The target was an actinomycete protein containing a MerR-type helix-turn-helix domain. Its binding site ran from an N-terminal patch of polar and aromatic residues, across a turn with exposed backbone, to one face of a C-terminal helix.

Target sequence: MRIGEFARRTGVSERALRYYEEQGLLTPERRPSGYRVYGDADVAAVRRIRILLGAGLNTAQILEILPCIVDEDGWLTPDCPELVEALREQRARIDSAIGELESTRANLDTIIGREKAAVSRGTRPPS

Starting minibinder, 67 residues: QLFEEFFNFNGNFLAFFQAQQEITDLFLSGDDDEDDEELRQELIRRFRRYFPDFSDEDIEEFIRFIL

Predicted structure:
Amino acid sequence: MRIGEFARRTGVSERALRYYEEQGLLTPERRPSGYRVYGDADVAAVRRIRILLGAGLNTAQILEILPCIVDEDGWLTPDCPELVEALREQRARIDSAIGELESTRANLDTIIGREKAAVSRGTRPPS
Amino acid sequence: QLFEEFFNFNGNFLAFFQAQQEITDLFLSGDDDEDDEELRQELIRRFRRYFPDFSDEDIEEFIRFIL
């Protein structure tokens, strides 16, 4: 399929598809006329790229780890220890951020609880 | 390096991750008829909402790192 149809099928802009080709993340076939031709393998490649971007990896990191990824039944399966360790490090950073958000929520809950207690004791807010 | 110093401050990771996801999303879903300079300026504006004190040059370097 040509780039316009491929963009619609993958939900990725033509600008981004050309950028990923320039970075080496995609290698579509070229017709003698120069047009890019995309197939099912390219759809799978874009799917992998989007999953890894959603995990917080950038294109340089994705390019470095692509040889370590095996696509099994549409799922990413890491095939080398360096990739697994990088993913675990990213997971650990995300876990830390979740903990901070949970603490923030707990602080707000405490503040909200004090306001409710003050209102129930008949305290009128100033106007 | 800019990124290493920045990432070592825990308060910045969440904001950077959110900025990264928004910048990536805008780049992937952008209108192909949009002028490249208009997209560039929009990416800078979106990133600046998370980190208002950086220069445009620093923001552009972060955007290049993200993309």
């Amino acid at each position: 399929m040509r780039i316009g149809e491929f963009a619609r099928r993958t939900g990725v802009s033509e600008r981004a598809l050309r950028y990923y080709e320039e970075q080496g993340l995609l290698t579509p076939e070229r017709r003698p006329s120069g047009y890019r031709v995309y197939g099912d393998a390219d759809v799978a490649a874009v799917r992998r790229i989007r999953i890894l971007l959603g995990a917080g990896l950038n294109t340089a990191q994705i390019l470095e780890i692509l040889p370590c990824i095996v696509d099994e039944d549409g799922w990413l399966t890491p095939d080398c220890p360096e990739l697994v360790e990088a993913l675990r490090e990213q997971r650990a950073r995300i876990d830390s951020a979740i903990g901070e958000l949970e603490s923030t929520r707990a602080n707000l809950d405490t503040i909200i609880g004090r306001e409710k207690a003050a209102v129930s004791r008949g305290t009128r807010p100033p106007s | 390096q800019l990124f290493e110093e920045f990432f070592n401050f825990n308060g910045n990771f969440l904001a950077f991750f959110q900025a990264q996801q928004e910048i990536t999303d805008l780049f992937l879903s952008g209108d192909d008829d949009e002028d490249d300079e208009e997209l560039r300026q929009e990416l800078i504006r979106r990133f600046r909402r998370y980190f208002p004190d950086f220069s445009d040059e620093d923001i552009e370097e972060f955007i290049r790192f993200i993309l």

The binder's second helix lay along this site, the following loop met target E14 and R15, and the C-terminus reached target Y19, N58 and T59. All structures and outcomes here were computed, not measured. Each trial altered the best design so far, called the parent sequence.

Trial 1 made L28M in helix 2, where leucine touched target Y20 and hydrogen-bonded through its backbone to S13. For L28M, predicted binding to the target was higher, and the change was kept. Methionine preserved those contacts and added target V12, R50 and L53, probably because its longer, flexible chain reached farther between them.

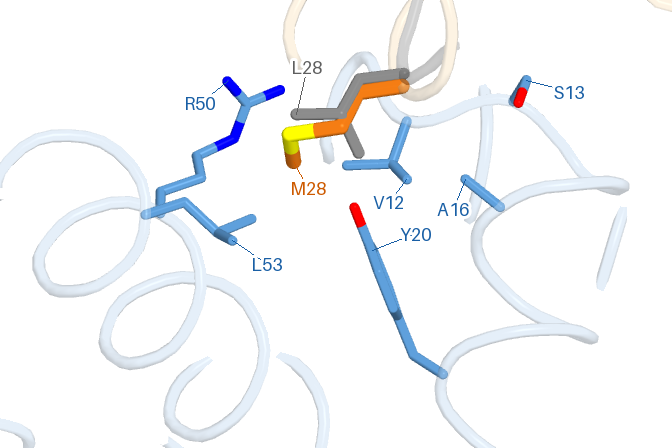
L28M near target V12, S13, Y20, R50 and L53, with the old side chain gray, the new one orange and target residues blue. Only one of the repeated predictions is pictured each time, with dashes for its possible hydrogen bonds; the description keeps to bonds found in a majority of the models.

Trial 2 combined F9L+R40M+R48K in helices 2 and 3, at positions without lasting target contact. With these in place, predicted binding stayed level, and the parent sequence stood. The replacements also stayed clear of the target, and a lost hydrogen bond between binder L67 and target Y19 had no apparent cost.

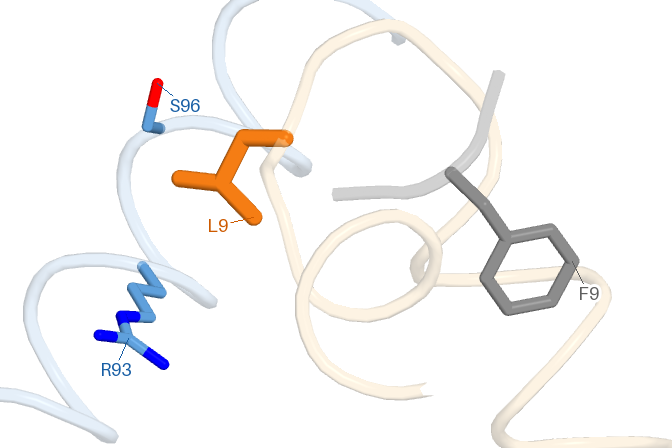
F9L near target R93 and S96, with the old binder laid onto the new pose.

Trial 3 made G30A+E34L in the loop after helix 2. Binder G30 grazed target S13, and the binder E34 backbone bonded to target R15. The variant improved predicted binding and became the parent sequence. Contacts hardly differed, with alanine also brushing target R15. Alanine may have stiffened the loop, or losing glutamate may have eased repulsion within this acidic stretch.

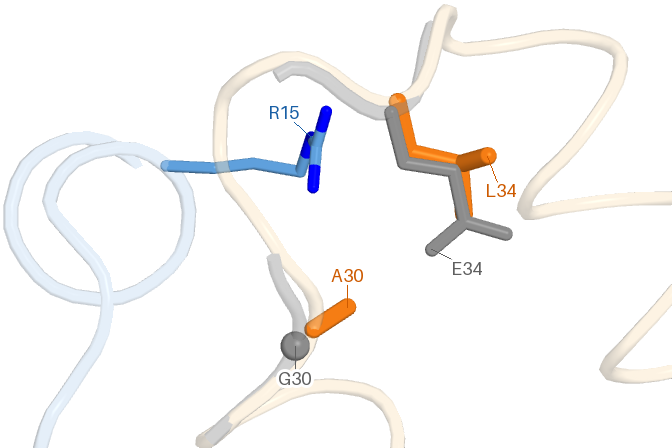
E34L and G30A beside target R15.

Trial 4 tested E22G+T24R+F65Y. In helix 2, E22 had no regular partner and T24 rested against target L53; in helix 4, the F65 backbone bonded to target N58. For this set, predicted binding was lower, and it was dropped. Arginine bonded to the backbone of target L53 and L57, and binder L67 gained contacts, but binder Q20 lost target G56 and binder Q21 lost target G54. Arginine may have displaced its neighbors, or glycine may have weakened the helix.

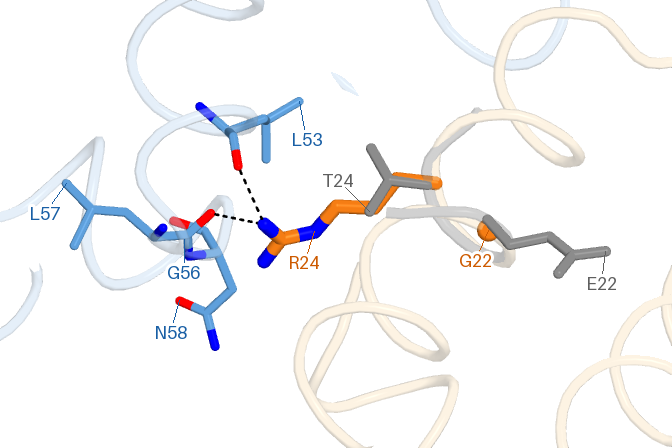
T24R and E22G with target L53, G56, L57 and N58.

Trial 5 made G11N+F17A+M28D along helix 2. Glycine had skimmed target E100, phenylalanine had covered target G56, and methionine had nestled among target V12, Y20, R50 and L53. With these in place, predicted binding fell sharply, and they were discarded. No reliable complex emerged. Burying a charge and removing an aromatic ring were both plausible causes.

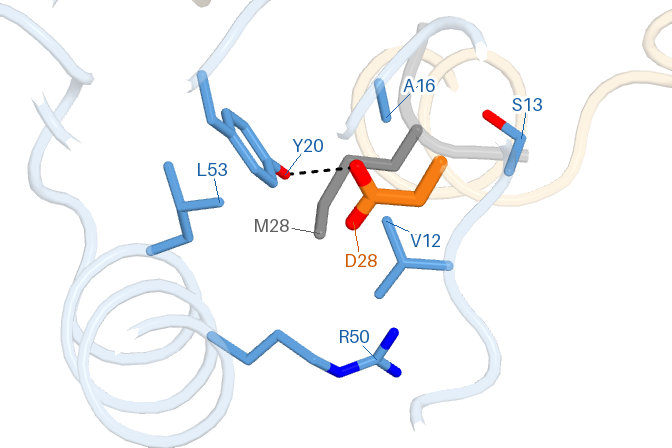
M28D with target V12, Y20, R50 and L53.

Trial 6 made Q20N in helix 2, where glutamine lay against target G56 and hydrogen-bonded to its backbone. Relative to the parent sequence, the variant reduced predicted binding and was rejected. Asparagine only grazed that glycine. It carries the same amide on a chain one carbon shorter, so reach was the likely problem.

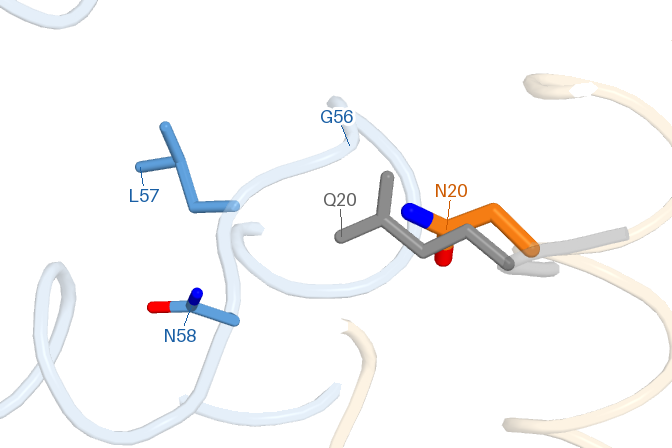
Q20N beside target G56, L57 and N58.

Trial 7 made T24Q, replacing the threonine that touched target L53. For T24Q, predicted binding was steady, and the parent sequence remained. Glutamine kept that contact and bonded to the target L57 backbone, while binder L67 gained contacts with target Y19 and T59. The new hydrogen bonds may merely have repaid the cost of displacing water.

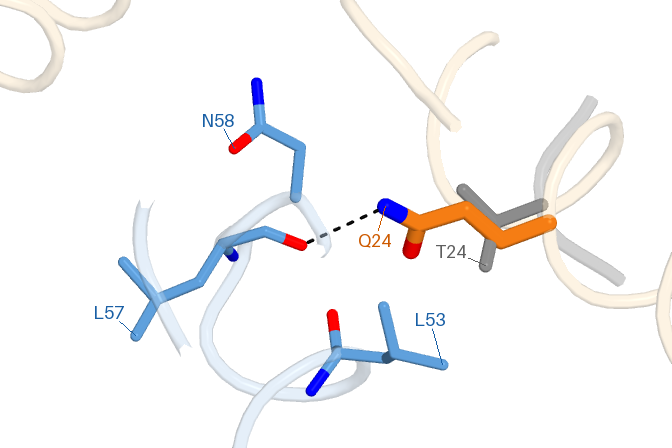
T24Q beside target L53, L57 and N58.

Trial 8 introduced G11Q+F13M+L14M early in helix 2. Glycine had brushed target E100, phenylalanine had pressed against target R93, I94 and A97, and leucine had met target L101. With these in place, predicted binding fell, and none was kept. Binder Q11 still only brushed its partner and M14 added target A97, but binder M13 retained only target R93. Losing the broad ring probably mattered, although that change was not isolated.

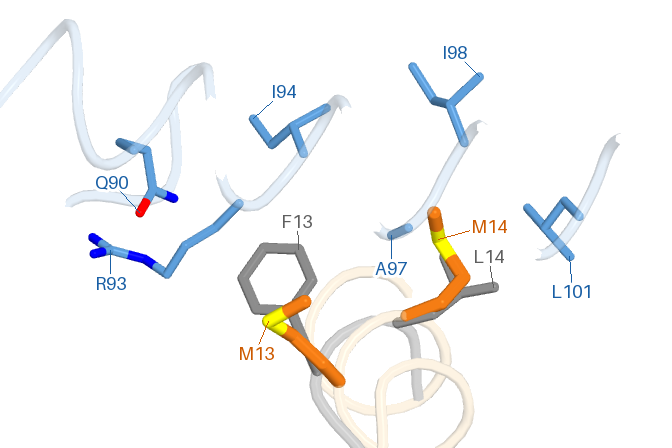
F13M and L14M facing target R93, I94, A97 and L101.

Trial 9 made D32Y in the loop. Aspartate had touched target S13 and E14 and bonded to the backbone of E14 and R15, despite the nearby like charge. The variant reduced predicted binding and was set aside. Tyrosine found no lasting contact, and binder Q21 slipped off target G54. The small carboxylate's hydrogen bonds apparently outweighed its repulsion.

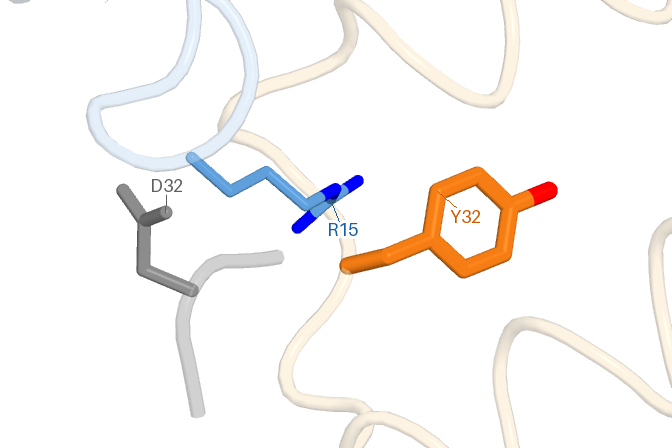
D32Y near target R15, with the old binder laid onto the new pose.

Trial 10 combined Q21W+L34D+F65S. The helix 2 glutamine had bonded to the target L53 backbone and touched G54, while the other two residues made backbone bonds to target R15 and N58, respectively. For this set, predicted binding was far lower, and it was dropped. The binder could not be placed reliably. Tryptophan may have crowded the target's turn, but the other changes could have contributed.

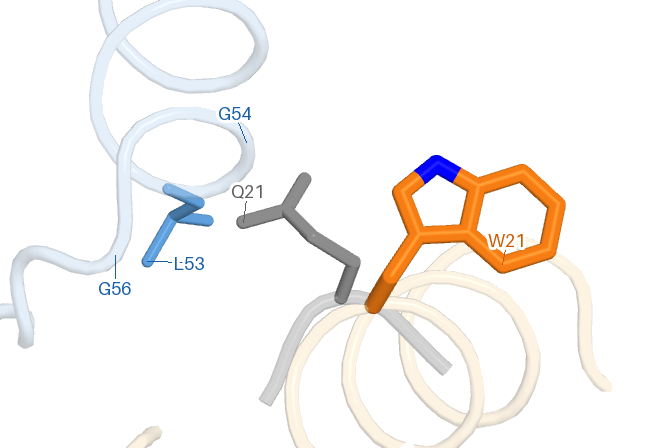
Q21W with target L53, G54 and G56.

Trial 11 made S29H+E38A+F65Y in helices 2, 3 and 4. Only the phenylalanine had a persistent contact, its backbone bond to target N58. With these in place, predicted binding rose, and all were carried forward. Histidine bonded to the target G11 backbone, and tyrosine kept the existing bond. Binder L67 exchanged a bond to target Y19 for one to the T59 backbone, while binder M28 lost target Y20. The histidine offered a plausible, though unisolated, explanation.

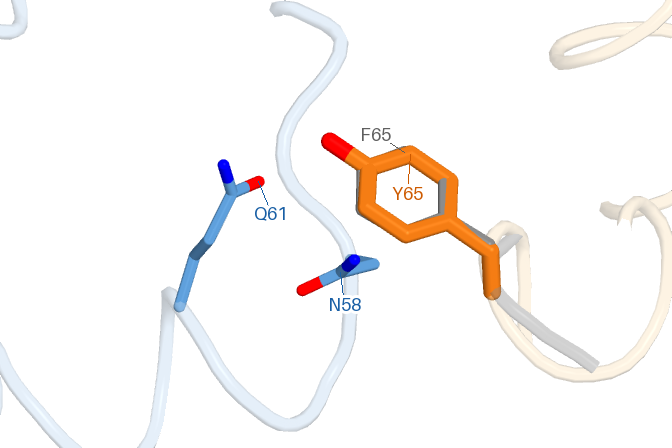
F65Y beside target N58 and Q61.

Trial 12 tested L2E+T24Q+I63V. Threonine touched target L53, whereas the other positions, in helices 1 and 4, lacked regular partners. The variant did essentially nothing to predicted binding and was not adopted. Glutamine again reached the target L57 backbone, binder N8 met target R93, and binder M28 regained target Y20. Additional contacts did not guarantee a predicted gain.

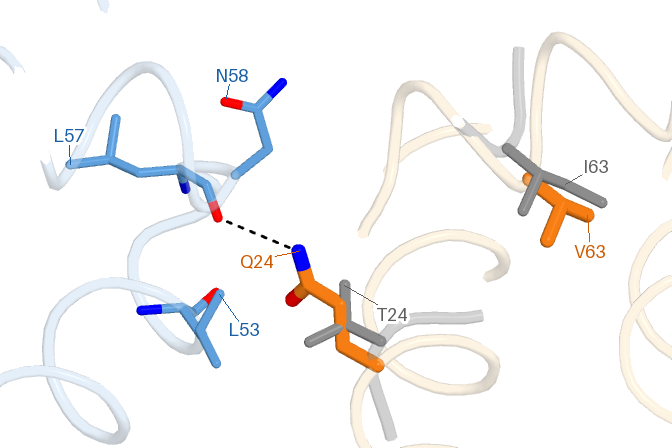
T24Q and I63V with target L53, L57 and N58.

Trial 13 made L67Y at the C-terminus, where leucine leaned on target Y19 and bonded through its backbone to T59. For L67Y, predicted binding was much lower, so leucine stayed. Tyrosine still engaged both residues and added a backbone bond to target Y19, but lost the bond to the T59 backbone; binder N10 met target E100. The larger ring may have shifted the terminus, though the contacts scarcely explained so large a drop.

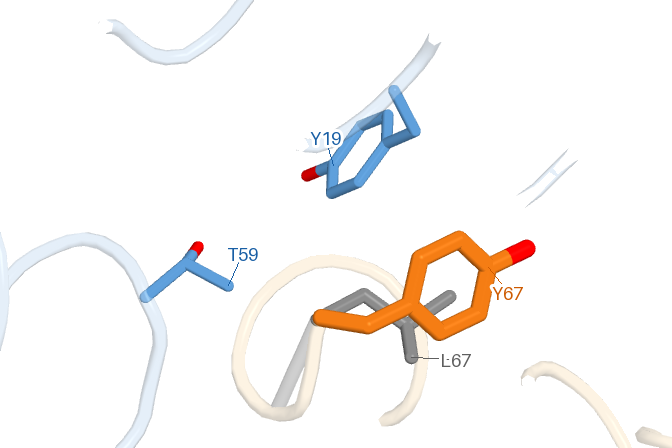
L67Y beside target Y19 and T59.

Trial 14 made M28L+I66S. Methionine lay against target V12 and R50, and the helix 4 isoleucine grazed target N58. With this pair in place, predicted binding fell steeply, and it was rejected. Leucine kept target V12 and the bonds to S13 but traded R50 for Y20, while serine still grazed N58. The result agreed with the earlier preference for methionine, though serine may also have loosened the binder's own packing.

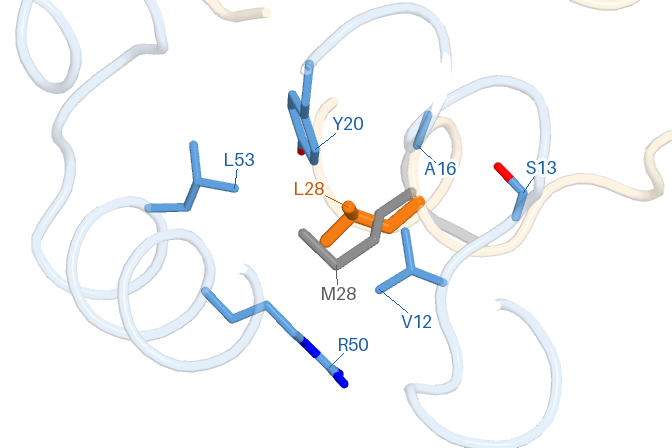
M28L among target V12, S13, Y20, R50 and L53.

Trial 15 combined F6K+T24Q+L26I in helices 1 and 2. Of the old residues, only threonine consistently touched the target, at L53. The variant improved predicted binding and became the parent sequence. Glutamine added its bond to the target L57 backbone, while lysine and isoleucine stayed off the interface. Since T24Q alone had been neutral, the gain probably involved the other changes, perhaps through the binder's fold.

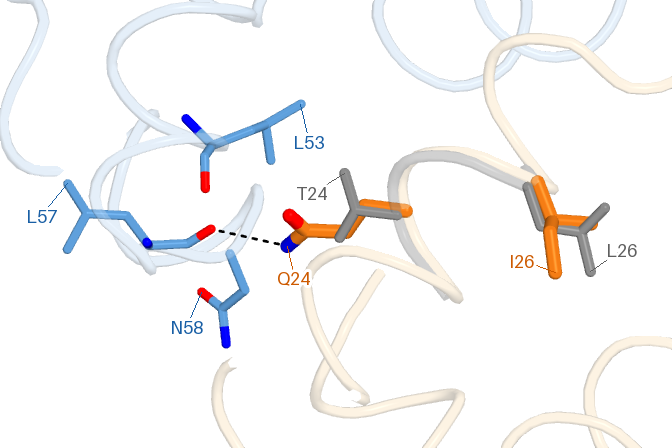
T24Q and L26I with target L53, L57 and N58.

Trial 16 made Q24Y+F27Y+H29Y in helix 2. Glutamine had engaged target L53 and L57, phenylalanine had covered target R15, A16 and Y19, and histidine had bonded to target G11. For this set, predicted binding was far lower, and it was discarded. Most contacts survived, and some were added, including a salt bridge from binder E4 to target R93. Binder Y29 touched target G11 but bonded to R50 instead. The contacts did not account for the loss.

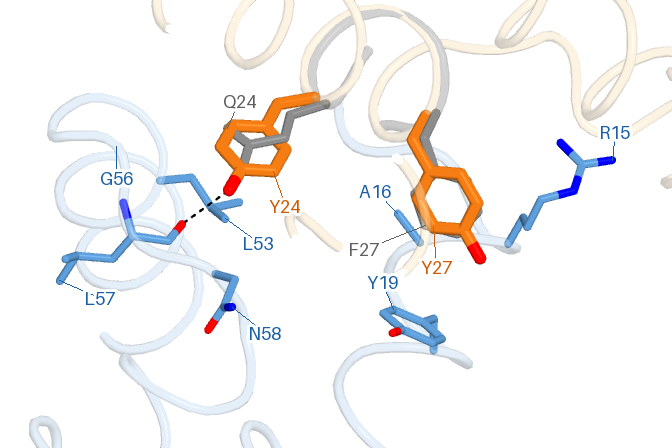
F27Y and Q24Y with target R15, A16, Y19, L53 and L57.

Trial 17 tested L14F+Q21K+L39P. Binder L14 had met target L101, glutamine had engaged target L53 and G54, and binder L39 in helix 3 had rested on target R15. With these in place, predicted binding fell sharply, and the parent sequence stood. Phenylalanine kept its partner, lysine found none, and proline only skimmed target R15, which gained a salt bridge to binder D32. Losing the glutamine's bond or disrupting the helix with proline could each have mattered.

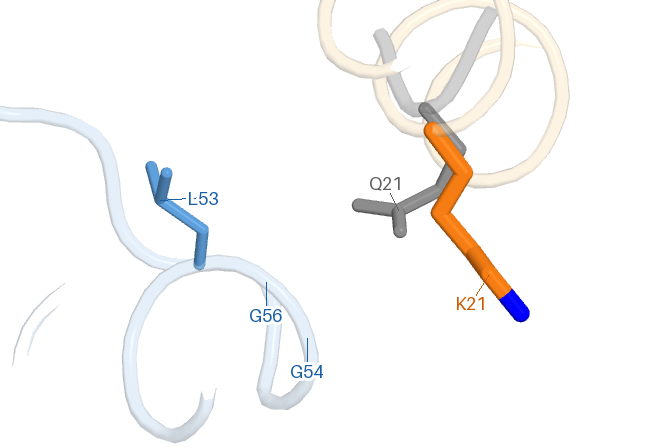
Q21K near target L53, G54 and G56.

Trial 18 made D31W in the loop, where the aspartate's backbone bonded to target R15. The variant greatly reduced predicted binding and was dropped. Tryptophan retained that bond, so the contacts gave no explanation. Aspartate often stabilizes turns and may have helped shape this loop.

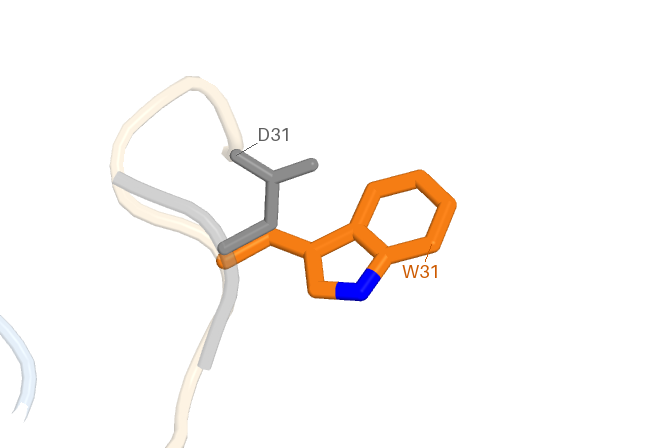
D31W, with no target residue close enough to be drawn.

Trial 19 combined N10I+Q20S+D36W. In helix 2, asparagine had no regular partner and glutamine bonded to target G56; in helix 3, aspartate formed a salt bridge with target R15. For this set, predicted binding was much lower, and it was rejected. No dependable complex was obtained. Serine was probably too short, as asparagine had been at position 20, and tryptophan could not supply the salt bridge, but their effects were not separated.

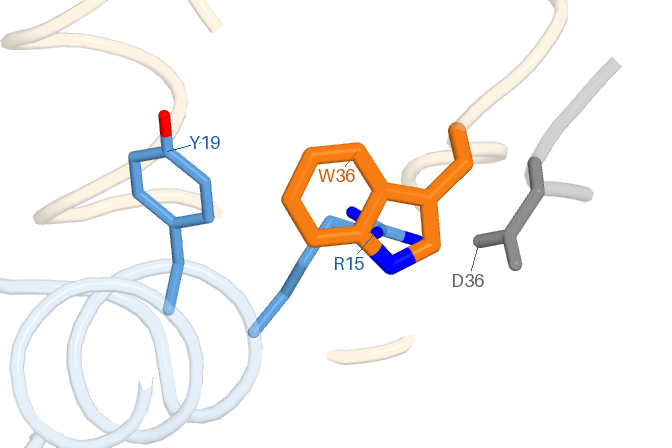
D36W near target R15 and Y19, with the variant laid onto the earlier design's pose.

The best design came from trial 15 and carried F6K+T24Q+L26I+L28M+S29H+G30A+E34L+E38A+F65Y. Its interface was modelled with confidence, and its predicted binding was far better than that of the starting design.

Final sequence: QLFEEKFNFNGNFLAFFQAQQEIQDIFMHADDDLDDEALRQELIRRFRRYFPDFSDEDIEEFIRYIL

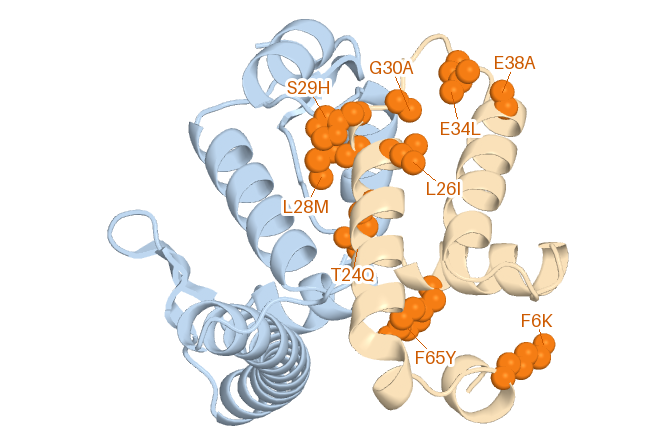
The final complex, with the target pale blue, the binder pale orange and side chains that differ from the start shown as orange spheres.

The predictions favored a binder whose second helix carried most of the interface, with hydrophobic residues flanking a polar middle. At one end, binder F13 and L14 covered the target's C-terminal helix and F17 lay on its turn. At the other, binder F27 covered target R15, A16 and Y19, and methionine was preferred to leucine at position 28, where it reached target R50. Between them, binder glutamines 20, 21 and 24 bonded to exposed target backbone. Glutamine's length appeared important at position 20, whereas threonine served about equally well at 24.

Beyond that helix, the predictions favored keeping aspartate at binder positions 31 and 32, near target R15, and leucine at 67, beside target Y19 and T59. A large aromatic replacement at any of these lowered predicted binding by itself. Combined changes gave less direct grounds for keeping binder H29 and the D36 salt bridge, and for avoiding charge at 28, tryptophan or lysine at 21, loss of the rings at 13 and 17, and new glycines or prolines within the helices.